A nanobody against antibiotic biosynthesis monooxygenase

The target was antibiotic biosynthesis monooxygenase from Pseudomonadota.

Target sequence: MTELTNIAFIRALPGKSLELGRELCALVTPTREEEGCIGYEVHQSGDDPDIWFLYENWRSAEDMEAHFDTPHFAAFSERAEMLVEGELTLHRFMRYSDVKVIEARGCAA

Starting nanobody: QVQLQESGGGLVQAGGSLRLSCAASGSSRSPPKMTWYRQAPGKQREWVATMMYFGIKRYASSVEGRFTLSRDNAKNTVYLQMNSLKPEDTAVYYCNLQRGSDDYWGQGTQVTVSS

Predicted starting complex, target first:
């Protein structure tokens, strides 16, 4: 299995950004508790407060797929359906920098 | 009650294309999660692709890069564009809608890919 970095960009509907942010933050703790979640971070754009950025690290692609089947993702999806403009932008990456150096510096659990 | 209607199946030569449609009726909301399955004679039903909330699209490895999901929320319809079809893609294609604990299935549409 190969570790996966997932990048998500989400745009809030006009006037809905704070509510979207609250729903995204509520997703953080249960997502970090998933066995396959290495990291999960929510960011608001400094240039456009309606744009949100998620930086996610998963143990494997299969573990990221399992995230989409969780009850907390389903609950978020139902609540956020009317808060999001259009579709999410998702990009998948594999870390290319020296993984041994990063792991030796305490990135491991 | 939600009803699903598949269409767009047919006979096509290998390397050809088809576009399947799954239209949902009996609900005022866009379908939150629509899944395509397929079943060839004598085989178990196989997951093909899923359209999720916010346009998240997931594909089985056997079809990724060849099949593309899209949707039209005004029509409550999800599409499966099937390109570079192979004889192995021959099956009855079913669409499935999950909404909470409810699970709805269409009748299926036959796709036949000749070599």
């Amino acid at each position: 299995m190969t570790e996966l970095t997932n990048i998500a960009f989400i745009r809030a509907l006009p006037g809905k950004s704070l509510e979207l942010g609250r729903e995204l933050c509520a997703l953080v703790t249960p997502t970090r508790e998933e066995e396959g979640c290495i990291g999960y971070e929510v960011h608001q754009s400094g240039d456009d407060p309606d744009i949100w950025f998620l930086y996610e690290n998963w143990r494997s692609a299969e573990d990221m797929e399992a995230h989409f089947d969780t009850p907390h993702f389903a609950a978020f999806s139902e609540r956020a359906e009317m808060l999001v403009e259009g579709e999410l932008t998702l990009h998948r990456f594999m870390r290319y920098s020296d993984v041994k150096v990063i792991e030796a510096r305490g990135c491991a659990a | 009650q939600v009803q699903l209607q598949e269409s767009g199946g047919g006979l096509v030569q290998a390397g050809g294309s088809l576009r399947l449609s799954c239209a949902a009726s009996g609900s005022s909301r866009s379908p939150p999660k629509m899944t395509w399955y397929r079943q060839a004679p004598g085989k178990q039903r196989e997951w093909v692709a899923t359209m999720m909330y916010f346009g998240i699209k997931r594909y089985a490895s056997s079809v990724e890069g060849r099949f593309t999901l899209s949707r039209d929320n005004a029509k409550n319809t999800v599409y499966l564009q099937m390109n570079s079809l192979k004889p192995e893609d021959t099956a009855v294609y079913y669409c499935n809608l999950q909404r909470g604990s409810d699970d709805y299935w269409g009748q299926g549409t036959q796709v036949t890919v000749s070599s």

All structures and outcomes here came from computation, not from laboratory measurement.

The first round swapped the binder's arginine 29 to tyrosine in CDR1, where the arginine only grazed target Glu81. The predicted interface was about as good as that of the parent, the best design so far, which was kept. Tyrosine found no lasting contact, suggesting that little was at stake here.

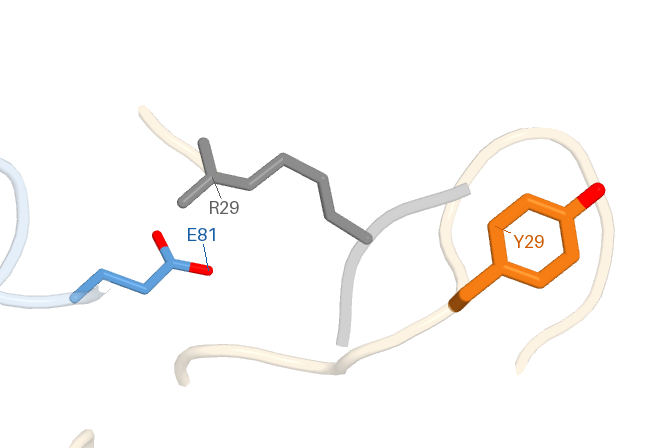
Arginine 29 to tyrosine near target Glu81, with the old side chain gray, the new one orange and the target residue blue. These views use one predicted model apiece and draw its polar contacts as dashes; only those that persist from model to model count as bonds in the text.

Round two changed isoleucine 56 to valine in CDR2, where the isoleucine rested against target Phe68, Phe73 and Leu90. Predicted affinity fell sharply, and the variant could not be placed reliably. Valine is only one carbon smaller, so this hydrophobic patch probably demanded a close fit.

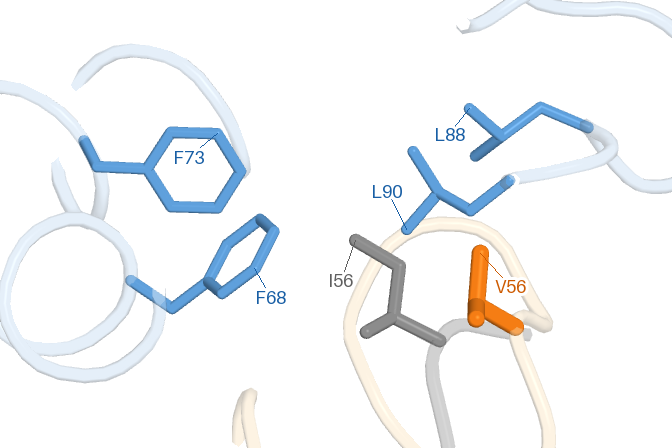
Isoleucine 56 to valine, with target Phe68, Phe73, Leu88 and Leu90.

Round three took arginine 58 to glycine. This CDR2 arginine formed salt bridges with target Glu65 and Asp69, hydrogen-bonded to the Glu65 backbone and leaned on Phe68. Modelled recognition was far poorer than in the parent, and no dependable pose emerged. Losing the charge pairs and loosening the backbone could both have contributed.

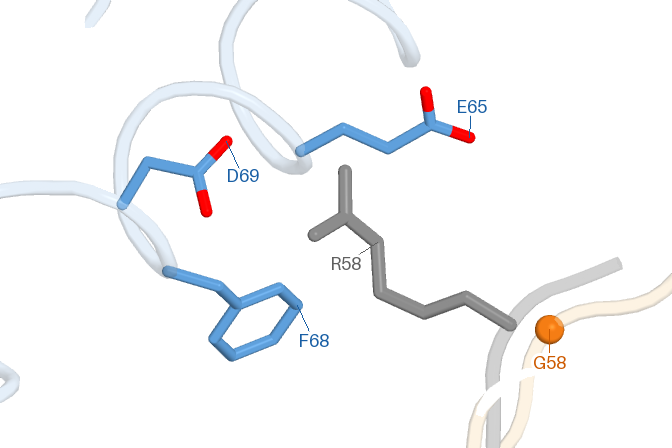
Arginine 58 to glycine, with target Glu65, Phe68 and Asp69.

Round four swapped tyrosine 53 to arginine in CDR2, where the ring lay along Ser77, Glu78 and Glu81 of a target helix. The predicted interface was better, and the variant became the parent. Arginine kept that packing, formed salt bridges with both glutamates and hydrogen-bonded to the side chain and backbone of Ser77. A long, positive side chain apparently suited this acidic surface.

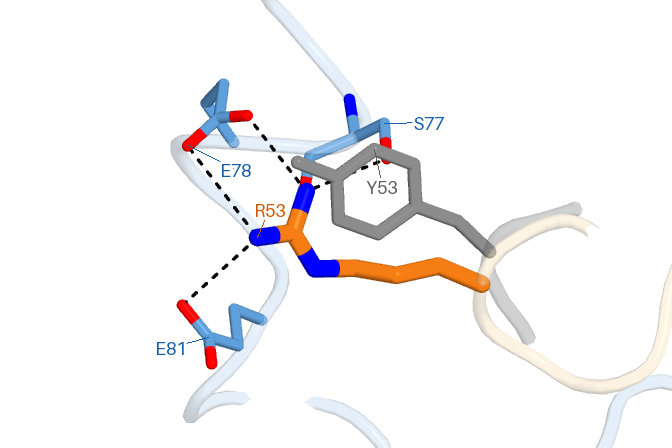
Tyrosine 53 to arginine, with target Ser77, Glu78 and Glu81.

Round five changed isoleucine 56 to proline; the isoleucine now touched target Phe68, Phe73, Leu88 and Leu90. Predicted affinity fell. Proline reached only Phe68, the binder shifted, and its Arg53 lost the hydrogen bonds to target Ser77. New contacts elsewhere apparently could not make up for the short, rigid ring's poor coverage of the patch.

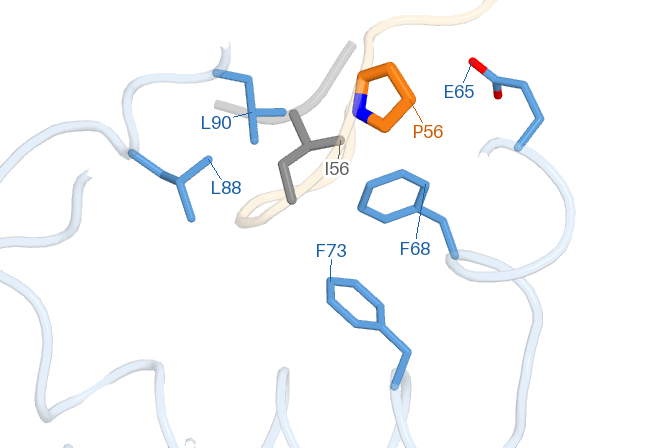
Isoleucine 56 to proline, with target Glu65, Phe68, Phe73, Leu88 and Leu90.

Round six took methionine 52 to isoleucine, at a CDR2 position lying against target Phe68 and Phe73. Modelled recognition was poorer than in the parent. Isoleucine touched both rings too, but binder Arg53 lost its packing against target Glu78. Branching near the backbone may have disturbed the loop.

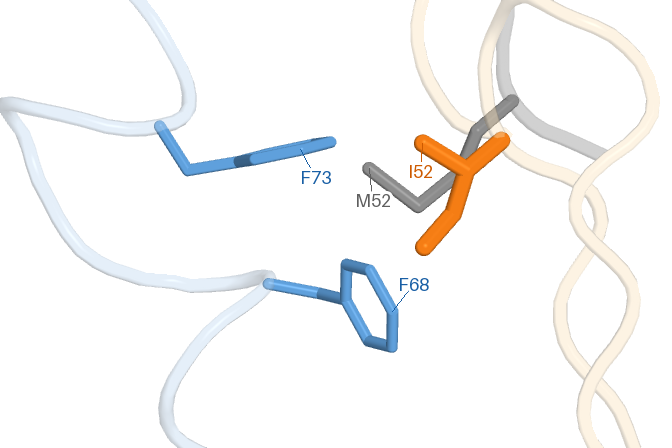
Methionine 52 to isoleucine, with target Phe68 and Phe73.

Round seven swapped glycine 55 to aspartate in CDR2, where the glycine just brushed Glu87 in a target loop. The predicted interface was far worse than the parent's, with no trustworthy pose. Repulsion from Glu87 was one possible cause, and a lack of room for any side chain was another.

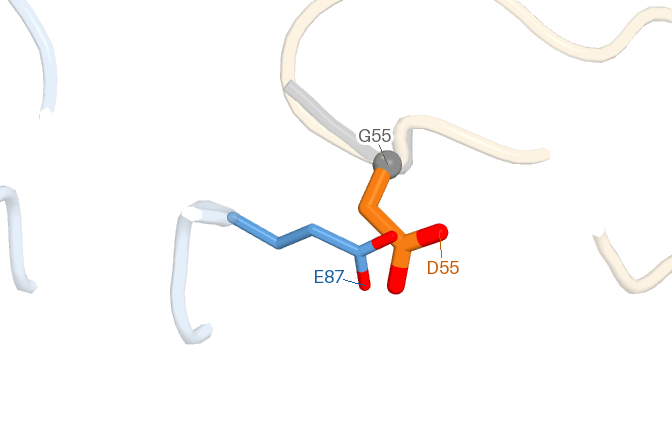
Glycine 55 to aspartate, laid onto the parent's pose, near target Glu87.

Round eight changed arginine 29 to asparagine; in this parent the arginine formed a salt bridge with target Glu81. Predicted affinity stayed about level, and the parent was retained. Asparagine had no stable partner, which implied that the bridge was worth little, as is common for charge pairs exposed to water.

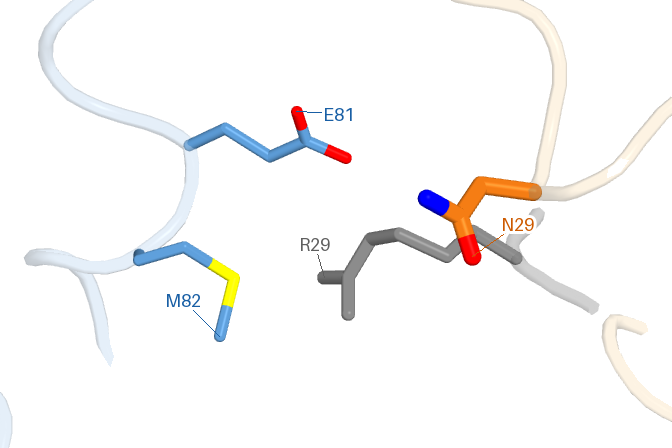
Arginine 29 to asparagine, with target Glu81 and Met82.

Round nine took isoleucine 56 to tyrosine, at the patch formed by target Phe68, Phe73, Leu88 and Leu90. Modelled recognition was far poorer. Tyrosine hydrogen-bonded to target Glu65 but gave up Phe73 and Leu88, while binder Arg58 lost its bridge to target Asp69 and approached the like-charged Arg92. The large ring probably fitted badly and displaced its neighbours.

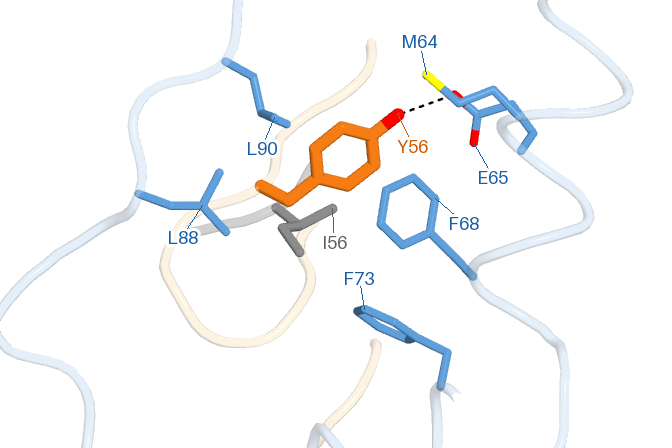
Isoleucine 56 to tyrosine, with target Met64, Glu65, Phe68, Phe73, Leu88 and Leu90.

Round ten swapped glycine 55 to lysine, at the faint contact with target Glu87. The predicted interface was far worse than the parent's, and the binder's placement was uncertain. Since both charges had fared badly, the position more likely depended on glycine's small size or backbone freedom.

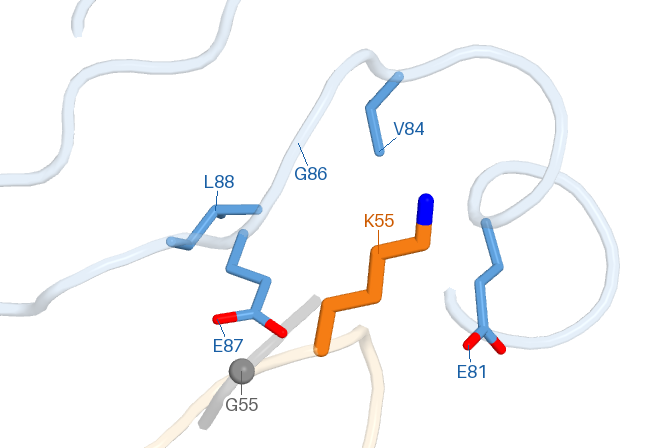
Glycine 55 to lysine, with target Glu81, Val84, Gly86, Glu87 and Leu88.

Round eleven changed methionine 52 to tryptophan, where the methionine met target Phe68 and Phe73. Predicted affinity rose, and the swap was carried forward. Tryptophan lay against Phe68 and hydrogen-bonded to its backbone and to target Asp69. Binder Arg29 and Ser30 gained bonds to target Glu78 and Glu81 respectively, although binder Arg53 and Arg58 lost contacts, including the latter's bridge to Asp69. The indole, a broad ring with a hydrogen-bond donor, seemed to suit this border between aromatic and acidic residues.

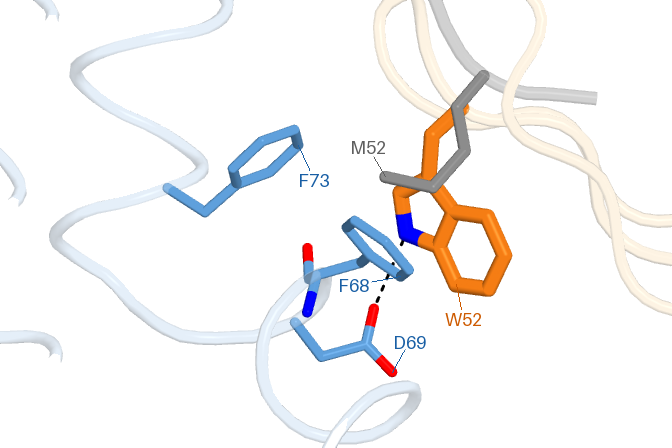
Methionine 52 to tryptophan, with target Phe68, Asp69 and Phe73.

Round twelve took isoleucine 56 to phenylalanine; here the isoleucine touched target Phe68, Phe73 and Leu88. Modelled recognition was far poorer than in the new parent. The ring met target Met64, Phe68 and Leu90, and binder Trp52 lost its bond to the Phe68 backbone. Like tyrosine, it missed Phe73, suggesting that shape mattered beyond hydrophobicity.

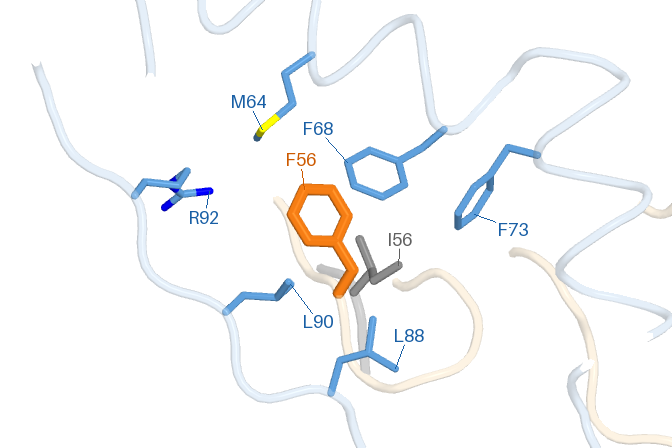
Isoleucine 56 to phenylalanine, with target Met64, Phe68, Phe73, Leu88, Leu90 and Arg92.

Round thirteen swapped serine 101 to aspartate in CDR3, where the serine had no persistent contact with the target. The predicted interface was roughly equal to that of the parent, which stayed in place. Aspartate also found no partner, probably being too distant for its charge to matter.

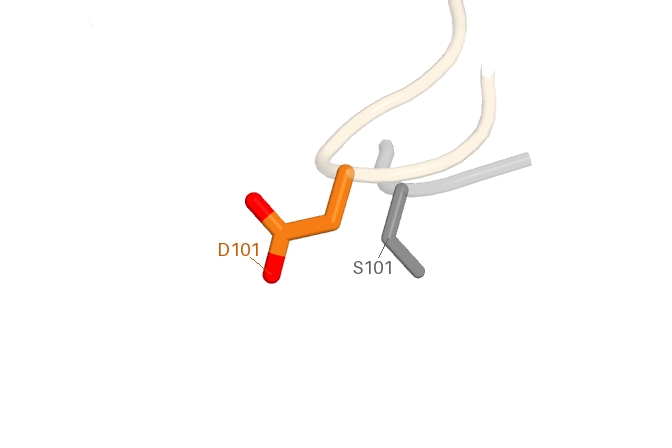
Serine 101 to aspartate, with no target residue close enough to draw.

Round fourteen changed tryptophan 52 to leucine, replacing the ring that engaged target Phe68 and Asp69. Predicted affinity fell. Leucine still touched Phe68, but the bonds recently gained by CDR1 disappeared, while binder Glu64 paired with target Arg92. The likely shortcoming was that leucine's side chain cannot donate a hydrogen bond.

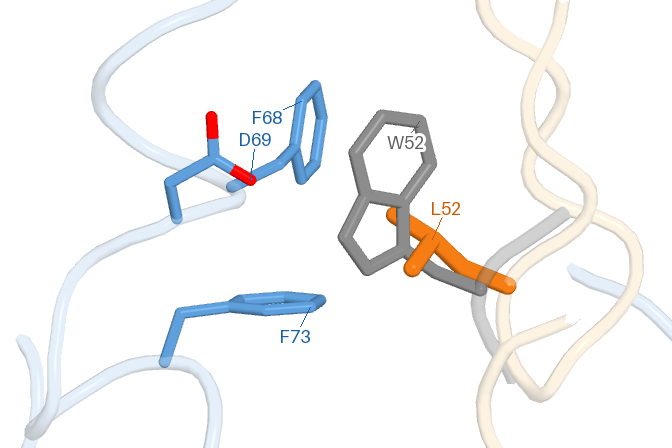
Tryptophan 52 to leucine, with target Phe68, Asp69 and Phe73.

Round fifteen took proline 32 to tyrosine in CDR1, where the proline skimmed target Ser77 and Glu78. Modelled recognition was far poorer. Tyrosine pressed against target Ala74 and Ser77 and hydrogen-bonded to the Phe68 backbone, but binder Arg53 lost a bond to Ser77, and binder Arg29 lost bonds to target Glu78 and Glu81. The added bulk may have crowded residues that were already well placed.

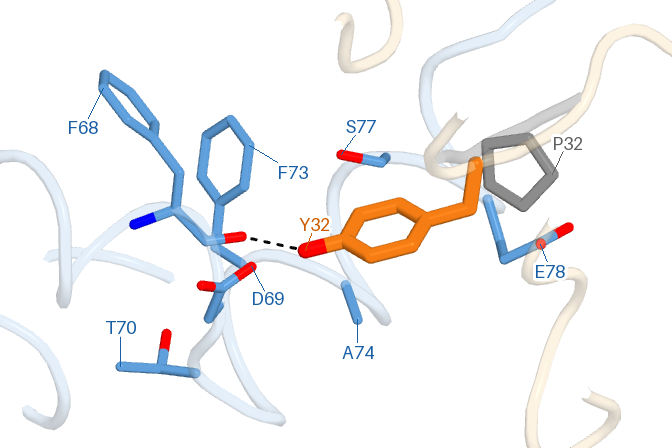
Proline 32 to tyrosine, with target residues including Phe68, Ala74, Ser77 and Glu78.

Round sixteen swapped phenylalanine 54 to leucine in CDR2. The ring sat among target Phe76, Ser77, Ala80, Glu81, Val84 and Leu88, and its backbone hydrogen-bonded to that of Leu88. The predicted interface was better, making this variant the parent. Leucine let go of Phe76 and Val84 but kept the rest. Binder Arg53 gained contacts with target Ala74 and Glu78, and binder Lys33 settled against target Asp69, while binder Arg29 and Ser30 lost some bonds. The smaller side chain perhaps let its neighbours seat more closely.

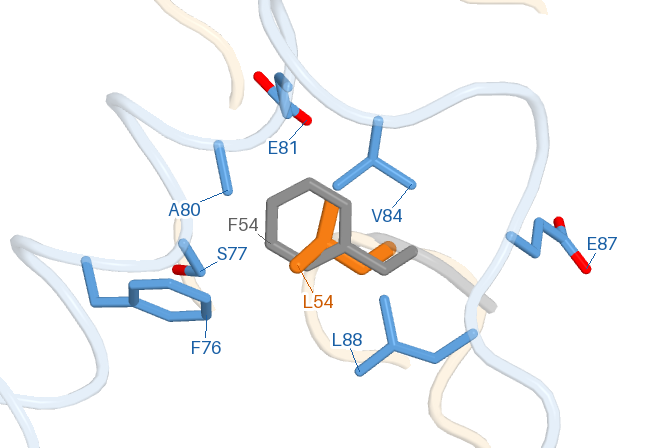
Phenylalanine 54 to leucine, with target residues including Phe76, Ser77, Ala80, Glu81, Val84 and Leu88.

Round seventeen changed tryptophan 52 to isoleucine; the indole now lay against target Glu65 and Phe68 and hydrogen-bonded to Asp69. Predicted affinity fell steeply. Isoleucine kept only Phe68, and binder Lys33 lost its packing against Asp69, again pointing to a role for both the indole's breadth and its donor.

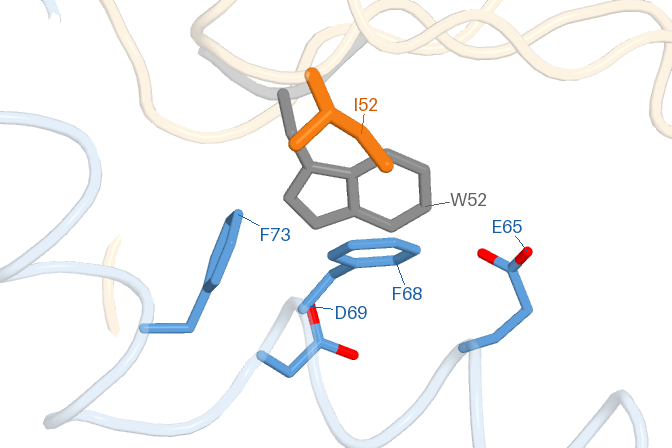
Tryptophan 52 to isoleucine, with target Glu65, Phe68, Asp69 and Phe73.

Round eighteen tried isoleucine 56 to phenylalanine in the Leu54 parent, where the isoleucine contacted target Phe68, Phe73 and Leu90. Modelled recognition was poorer. The ring kept Phe68 and Leu90 and added target Met64 and Glu65, which apparently did not compensate for leaving Phe73.

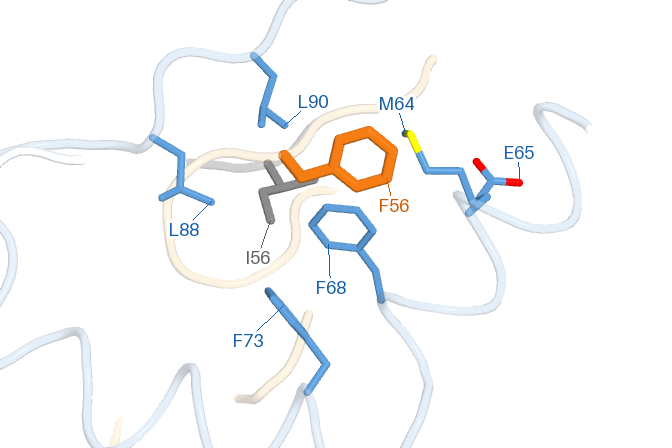
Isoleucine 56 to phenylalanine, with target Met64, Glu65, Phe68, Phe73, Leu88 and Leu90.

Round nineteen took arginine 29 to lysine, where the arginine now formed a salt bridge with target Glu78. The predicted interface was about equal to the parent's, and arginine stayed. Lysine rested against Glu78 and preserved the bridge, consistent with its similar charge and reach.

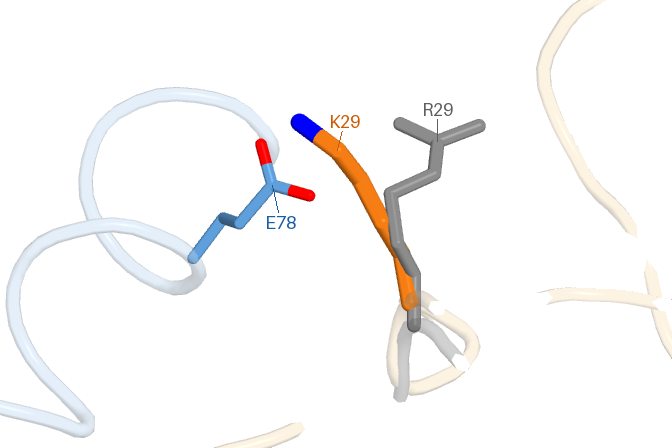
Arginine 29 to lysine, with target Glu78.

The best design overall combined tyrosine 53 to arginine, methionine 52 to tryptophan and phenylalanine 54 to leucine. It was predicted to be far better than the starting nanobody, with a confidently modelled interface.

Final nanobody: QVQLQESGGGLVQAGGSLRLSCAASGSSRSPPKMTWYRQAPGKQREWVATMWRLGIKRYASSVEGRFTLSRDNAKNTVYLQMNSLKPEDTAVYYCNLQRGSDDYWGQGTQVTVSS

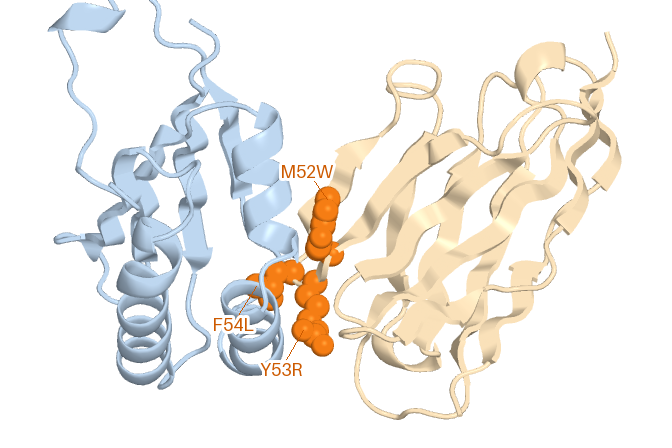
The whole final complex, with the target pale blue, the binder pale orange and the side chains that differ from the start as orange spheres.

Against this target, the predictions favored an interface carried by the binder's CDR2. Position 52 did best with tryptophan, which covered target Phe68 and donated a hydrogen bond to Asp69. Position 53 benefited from a long, positive side chain facing target Ser77, Glu78 and Glu81. At 54, leucine was preferred to phenylalanine, with the backbone bond to target Leu88 intact. At 56, isoleucine suited target Phe68, Phe73 and Leu90 better than every smaller or aromatic replacement tried. In CDR1, Lys33 paired with target Asp69 at both start and finish, but was never varied.

The predictions argued against aliphatic branching at binder position 52, either charge in place of Gly55, and tyrosine in place of Pro32. Removing the side chain of binder Arg58 was very costly at the start, although in the final design it had lost its salt bridges and lay near target Arg92, leaving its value there uncertain. The swaps tried at binder positions 29 and 101 made little predicted difference.